# Editing a minibinder against a ribbon-helix-helix protein

An arginine stands beside a nonpolar patch of leucine, valine and alanine on the target, a ribbon-helix-helix domain-containing protein. A 94-residue minibinder meets this surface with two helices.

Target sequence: MCYMYASTDPSRYECTTRSVRLQGCVTSVRLENEFWEILEQIASGQQLSTAQFISQLHGEVFASRGEVPNLASLLRVACAVYQQNTMQDATPQRSVSMG

Starting binder: SSFEALVEKGLPKYLEKLRTDLENLRERRAERRARRARGEPTLTPEEEARERRFLENQREEVDIVEELLKKRPEYPEYKELIDEIRAILAELLS

The predicted pose of the binder on its target:
Amino acid sequence: MCYMYASTDPSRYECTTRSVRLQGCVTSVRLENEFWEILEQIASGQQLSTAQFISQLHGEVFASRGEVPNLASLLRVACAVYQQNTMQDATPQRSVSMG
Amino acid sequence: SSFEALVEKGLPKYLEKLRTDLENLRERRAERRARRARGEPTLTPEEEARERRFLENQREEVDIVEELLKKRPEYPEYKELIDEIRAILAELLS
Repeated sequence: MCYMYASTDPSRYECTTRSVRLQGCVTSVRLENEFWEILEQIASGQQLSTAQFISQLHGEVFASRGEVPNLASLLRVACAVYQQNTMQDATPQRSVSMG
Repeated sequence: SSFEALVEKGLPKYLEKLRTDLENLRERRAERRARRARGEPTLTPEEEARERRFLENQREEVDIVEELLKKRPEYPEYKELIDEIRAILAELLS
């Protein structure tokens, strides 16, 4: 998750707001277009629509914690972790201080 | 398996990468200031706004990550890293 804004297509930094139904309520989610693309990849890999994936993730966190105070931030974290796992950060840094 | 469980397993690696990315941004800002003083091209106002939004997003994301980690017994191992990340974010957003 480096400086994506300087070296990539500017349209990826633009935001799109999409509505999703969560537990019977319509919730608006505003994310950079890059994250919508990643969410589509995650959802497709689980054979879900993007809306279904978002609803499932929201439901899991809500069941565990009783609330989801910042859905957009939760989704950005999920995207970042997915990318790290899928890309397999293959350039490990050496650390002399590690045990 | 639960997506929450998958996300939680990746959180330590996410935090280490975030720290590295923020340290690199701090260096690039120093380079940009030197270039600006010499009249060389720097970020446009739009690019600066995107950088600020990225940093504000990271501050919110770190809050979520800490909340997820607090439920795990290994959380104390990451407290110092999280505090370090927040300090860098505060510096960059100041």

The arginine is target R76. The binder's second helix runs past it, from target Y13 and E32 to R65, while the first reaches target F53, E60 and Q84. All structures and outcomes here are computed predictions, untested by experiment.

Design 1. With L25I, the binder is predicted to perform like the starting design. On the first helix, L25 only grazes target Y5, and isoleucine finds no lasting partner, so little seems to depend on this side chain's branching. Leucine stays.

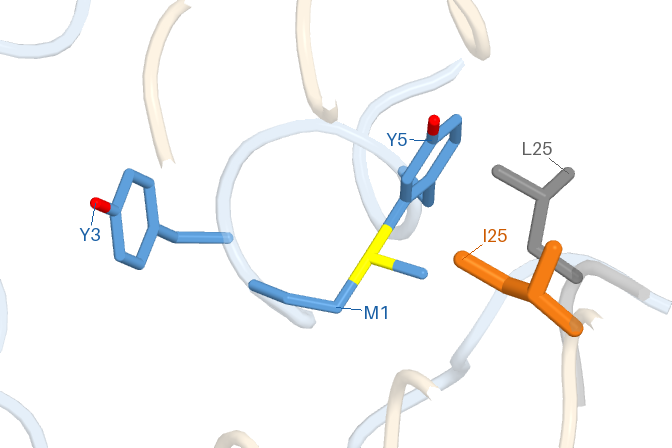
L25I near target M1, Y3 and Y5, with the old side chain gray, the new one orange and target residues blue. Only one of the repeated predictions is pictured each time, with dashes for its possible hydrogen bonds; some don't hold up in repeat predictions, and the text doesn't count them.

Design 2. I64W is a probable impairment, and a large one. On the second helix, I64 rests against target L74. Tryptophan instead spreads over target V61, R65, V68, P69, N70 and S73, hydrogen bonding to the N70 backbone. It touches more, but its bulk may prevent the close fit against L74. Isoleucine stays.

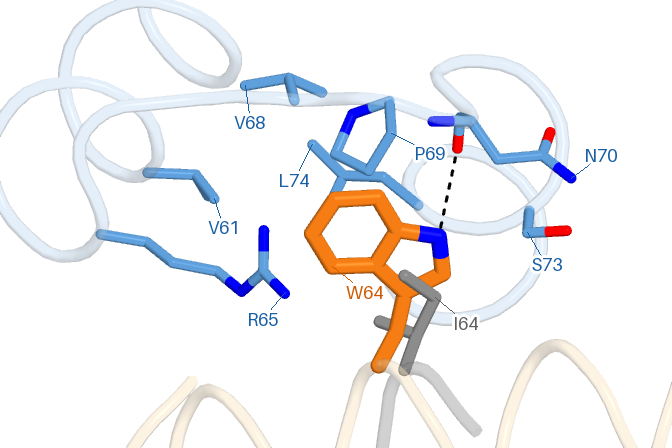
I64W among target V61, R65, P69, N70 and L74.

Design 3. For the N57W variant, predicted affinity falls sharply. N57, on the second helix, hydrogen bonds to target E32 and lies against R76. The variant cannot be placed reliably, so crowding by the large, rigid ring is only a guess. The edit is dropped.

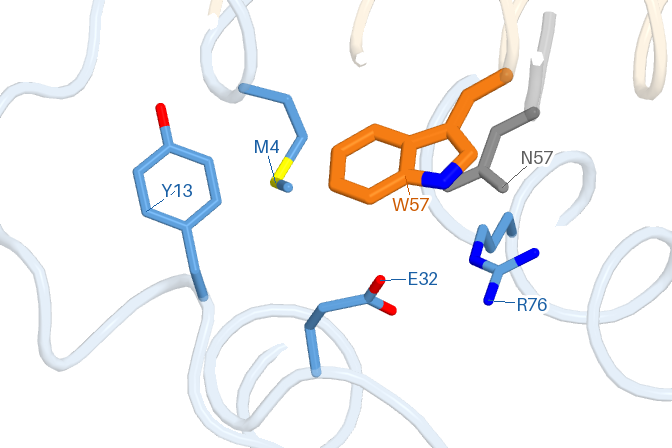
N57W with target M4, Y13, E32 and R76.

Design 4. S2T/E60D is expected to make the binder more potent. In the opening loop, S2 only brushes target E60, whereas threonine makes a backbone hydrogen bond to it and touches target F53. On the second helix, binder E60 hydrogen bonds to target N70 and S73, which the shorter aspartate hardly reaches. Neither edit can be credited alone, and both enter the best design so far.

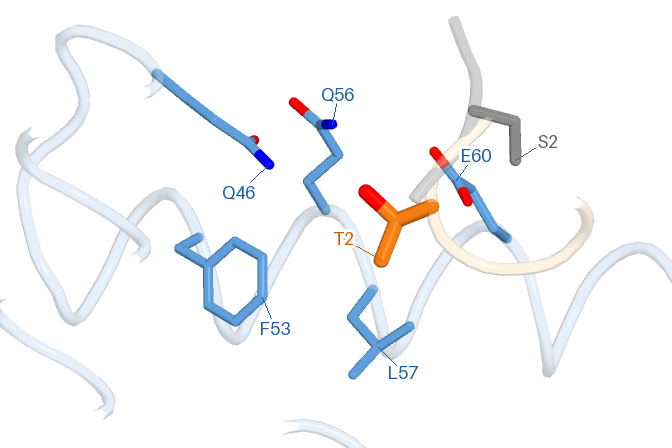
S2T near target F53, Q56, L57 and E60.

Design 5. The R35M edit spares predicted affinity, matching the best design so far. Neither arginine nor methionine at this first-helix position keeps in touch with the target, which probably explains why the charge is dispensable. Arginine stays.

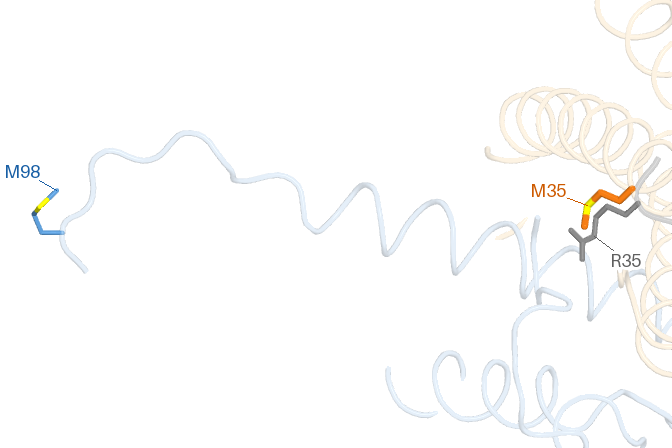
R35M with target M98.

Design 6. With E4L, the binder is predicted to outperform the best design so far. E4, early in the first helix, has no stable partner. Leucine lies against target E60 and V61 and makes a backbone hydrogen bond to E60. The pose shifts, and binder G10 gains a backbone hydrogen bond to target Q84. Replacing a negative charge near a target glutamate with nonpolar surface plausibly helps. The edit is kept.

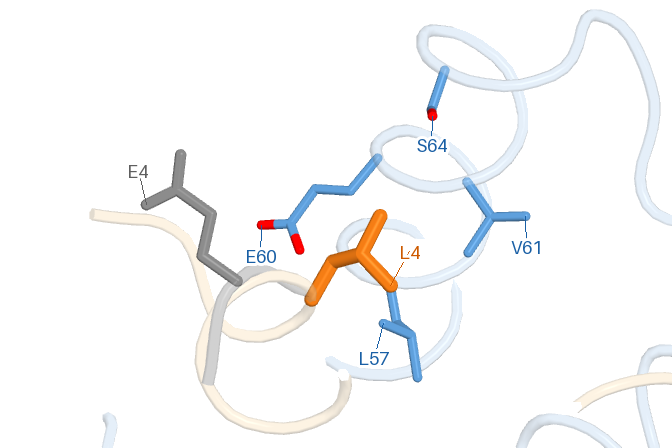
E4L near target L57, E60, V61 and S64, with the old binder laid onto the new pose.

Design 7. E67F is a probable improvement. Binder E67, on the second helix, forms a salt bridge with target R65. Phenylalanine gives up that charge pairing but still touches R65 and extends to target loop residues E67 and P69. A ring against proline may be worth more than an exposed salt bridge, and it brings no negative charge toward the target's glutamate. This edit is also carried forward.

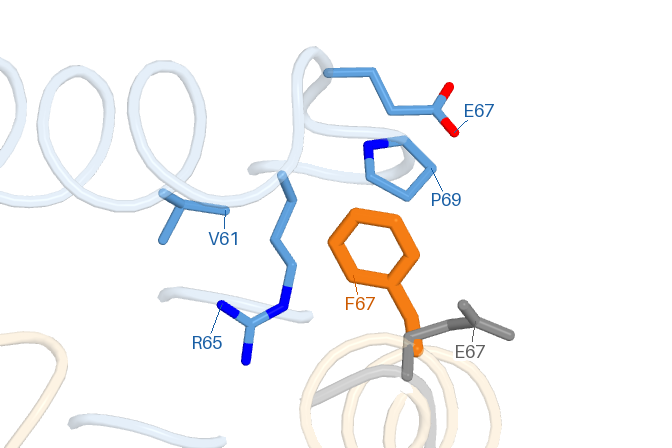
E67F beside target V61, R65, E67 and P69.

Design 8. For the E61N variant, modelled affinity stays level. On the second helix, E61 contacts target S73, R76 and V77, with a salt bridge to R76. Asparagine still meets V77 and hydrogen bonds to S73 and R76, apparently a fair exchange. Glutamate stays.

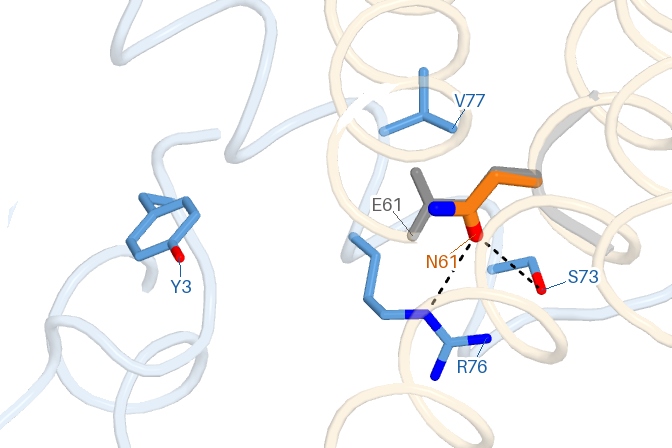
E61N with target S73, R76 and V77.

Design 9. F54M is expected to leave the binder about equally potent. F54, on the second helix, leans on target M1 and M4, while methionine merely skims Y3. These contacts at the target's amino terminus seem to contribute little. The edit is not kept.

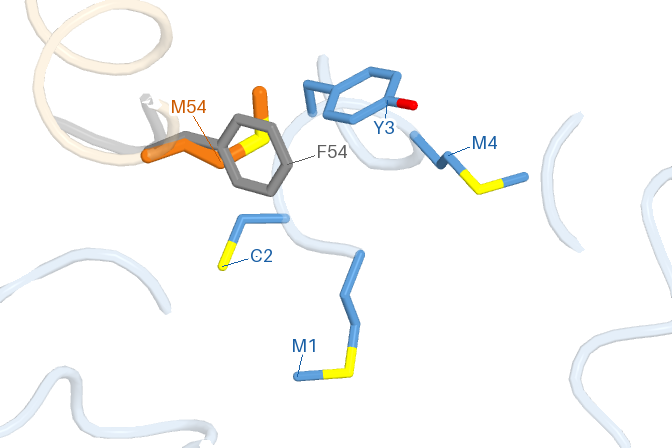
F54M near target M1, C2, Y3 and M4.

Design 10. The K13R edit preserves computed affinity. From the first helix, both long, positive side chains lie along target Q84 and hydrogen bond to Q88, so they appear to do the same job. Lysine stays.

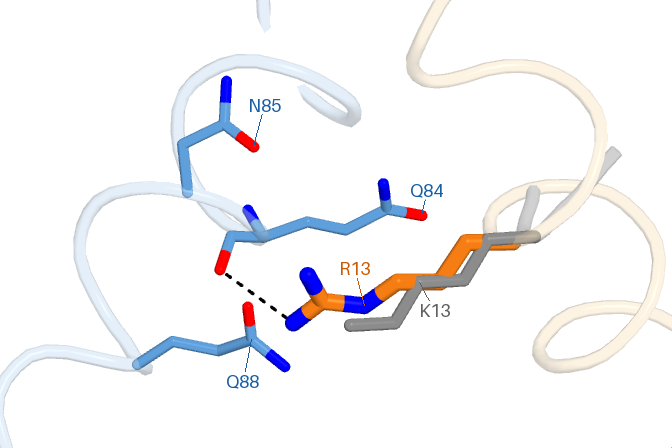
K13R beside target Q84, N85 and Q88.

Design 11. With T2S/R50P, the binder is predicted to match the best design so far. Serine loosens the loop's contact with target E60, and proline touches target Y13 as arginine does. Proline often strains a helix, and binder E61 loses its salt bridge to target R76, yet no net cost appears. Neither edit is kept.

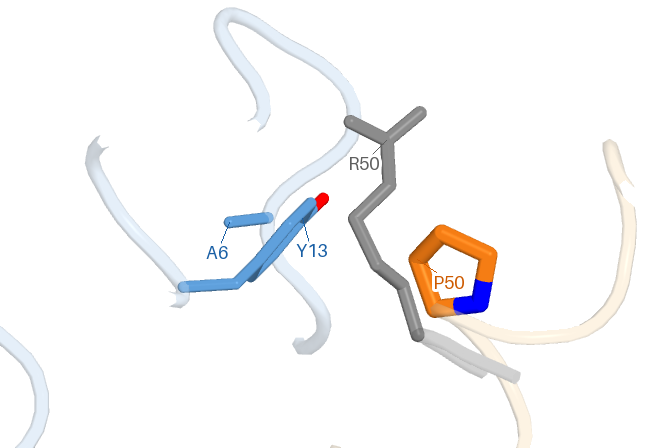
R50P with target A6 and Y13.

Design 12. T2Y is a probable wash. Threonine sits against target E60, whereas tyrosine makes only a backbone hydrogen bond to it. The ring finds no steady partner, which may be why it adds nothing. Threonine stays.

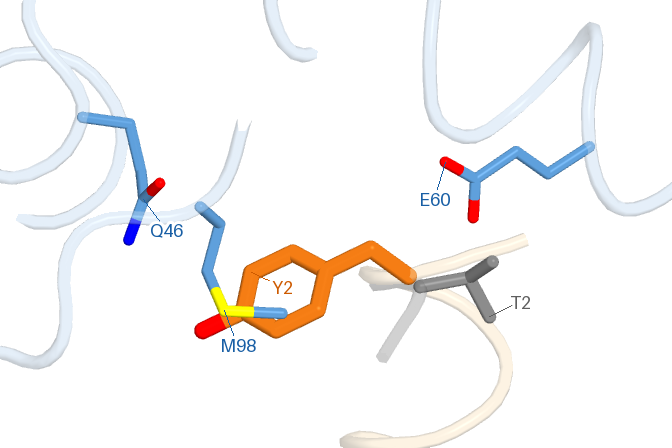
T2Y with target Q46, E60 and M98.

Design 13. For the F3H/R50M variant, predicted affinity holds steady. On the first helix, F3 nestles among target Q46, L48, F53 and Q56. Histidine retains the F53 contact and a backbone hydrogen bond to target E60, and adds hydrogen bonds to Q46 and Q56, suggesting that a polar ring also suits this partly polar site. Methionine takes over arginine's contact with target Y13. Neither edit is adopted.

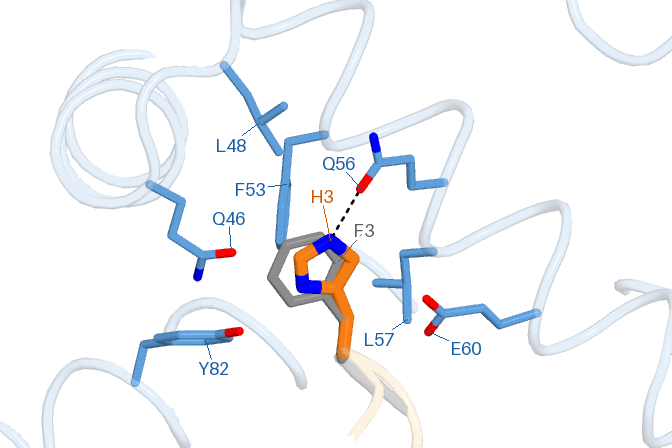
F3H among target Q46, F53, Q56, L57 and E60.

Design 14. G10Y is expected to make the binder far less potent. G10, in the first helix, makes a backbone hydrogen bond to target Q84. Tyrosine loses it and meets target V81 and N85, while binder F3 leaves target Q46, L48 and Q56. The ring may wedge apart surfaces that glycine lets approach closely. Glycine stays.

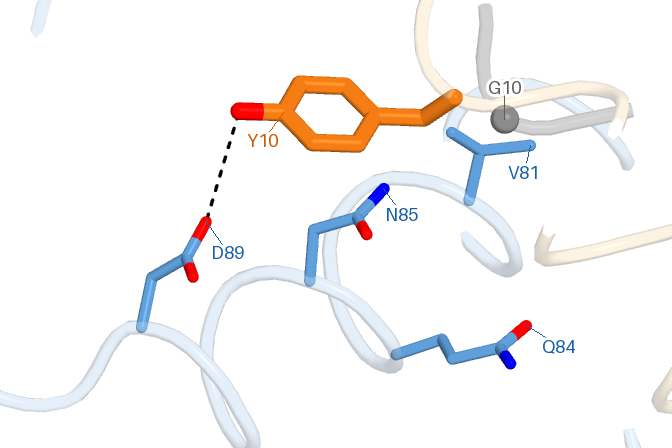
G10Y near target V81, Q84 and N85.

Design 15. The F3S/L68D edits severely compromise predicted affinity. Serine removes the ring that rests on target F53. Aspartate puts a charge on the second helix where L68 makes a backbone hydrogen bond to target R65. No dependable pose emerges, and either edit or both could be responsible. Both are dropped.

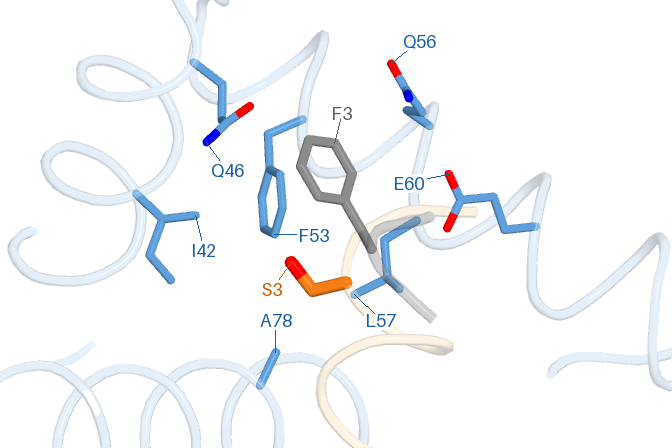
F3S near target Q46, F53, Q56 and E60, with the variant laid onto the earlier design's pose.

Design 16. With N57I/E61N, the binder is predicted to perform like the best design so far. Isoleucine still touches target R76 but cannot hydrogen bond to E32. N61 keeps only the contact with target V77, without the hydrogen bonds it makes as a single edit. These polar links therefore look dispensable. Neither edit is kept.

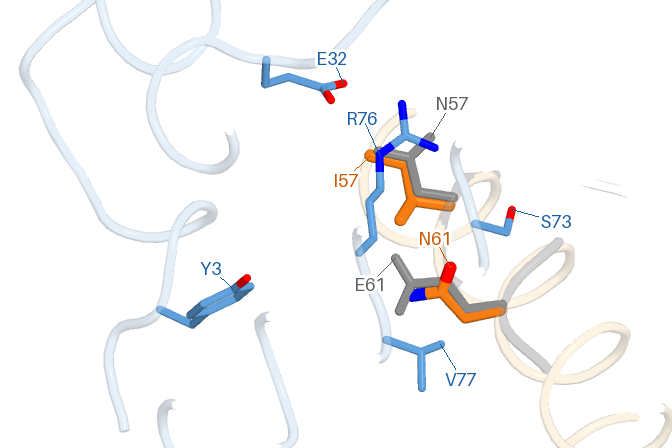
N57I/E61N with target E32, S73, R76 and V77.

Design 17. N57R probably makes no net difference. Arginine turns the hydrogen bond with target E32 into a salt bridge and reaches F35, but brings its charge close to target R76. Binder R53 and E61 also lose their salt bridges, so gains and losses may cancel. Its flexibility could explain why it fits where tryptophan does not. Asparagine stays.

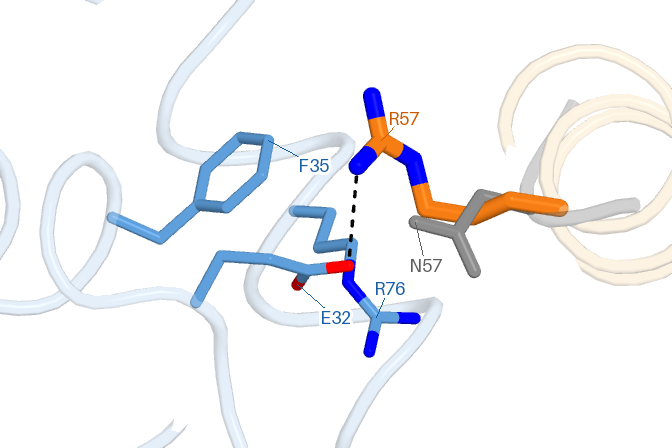
N57R beside target E32, F35 and R76.

Design 18. For the F3Y variant, computed affinity stays level. Tyrosine keeps the backbone hydrogen bond to target E60, but its ring leaves the site around F53 for target E60, V61 and S64, hydrogen bonding to S64. The new contacts seem to compensate for the old. Phenylalanine stays.

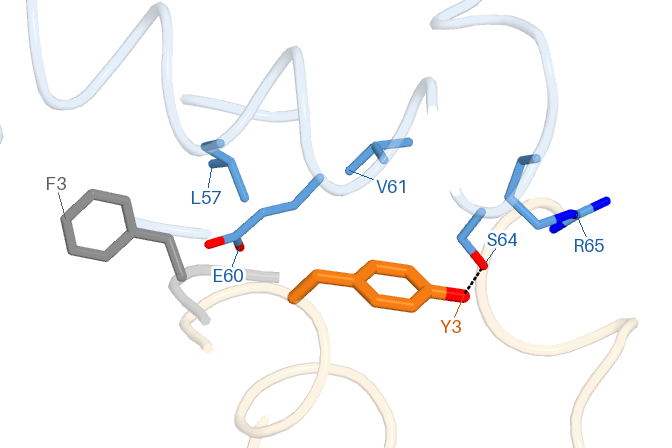
F3Y near target E60, V61 and S64, with the old binder laid onto the new pose.

Design 19. D60H is expected to leave binding about as potent. Binder D60 only skirts target N70, S73 and R76, and histidine is similarly loose against N70 and S73. With so little contact, the charge appears unimportant. Aspartate stays.

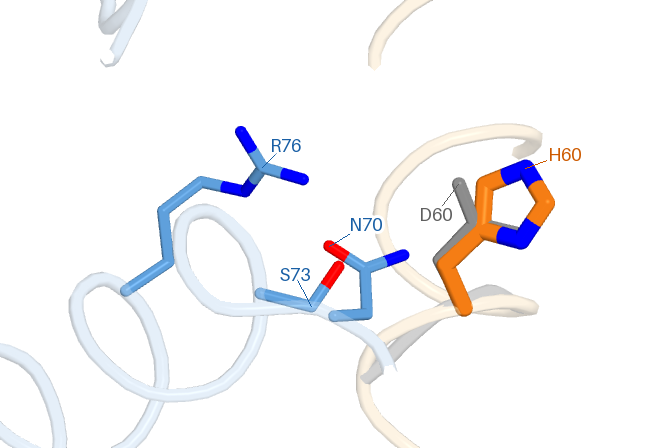
D60H with target N70, S73 and R76.

The best design overall is design 7, which carries S2T/E4L/E60D/E67F. It is predicted to be far better than the start, and its interface is modelled with confidence.

Final binder: STFLALVEKGLPKYLEKLRTDLENLRERRAERRARRARGEPTLTPEEEARERRFLENQRDEVDIVEFLLKKRPEYPEYKELIDEIRAILAELLS

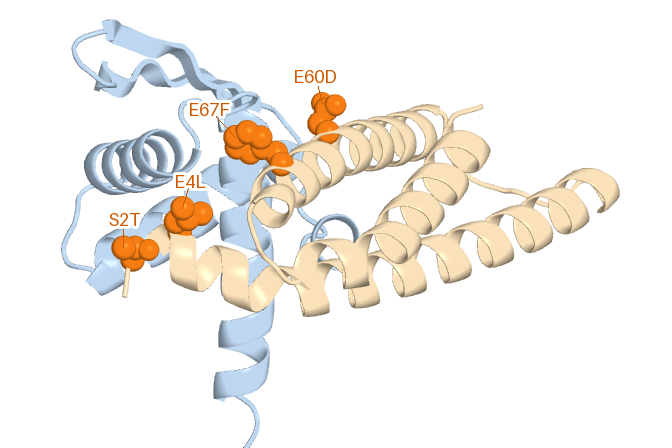
The final complex, with the target pale blue, the binder pale orange and side chains that differ from the start as orange spheres.

The predictions favor nonpolar side chains around the target's E60 to P69 stretch: leucine at binder position 4 against target E60 and V61, and phenylalanine at position 67 against target R65 and P69. They also favor keeping glycine at position 10, close to target Q84, and isoleucine at position 64, on target L74. Binder position 3 appears to want a ring, with phenylalanine, tyrosine and histidine all accommodated. Binder T2 and D60 help when introduced together, though neither residue looks uniquely required.

Around target E32 and R76, binder positions 57 and 61 accept several chemistries, and rearranging their polar bonds brings no predicted gain. The changes to avoid are tryptophan at binder position 57 or 64, tyrosine at position 10, and the F3S/L68D combination.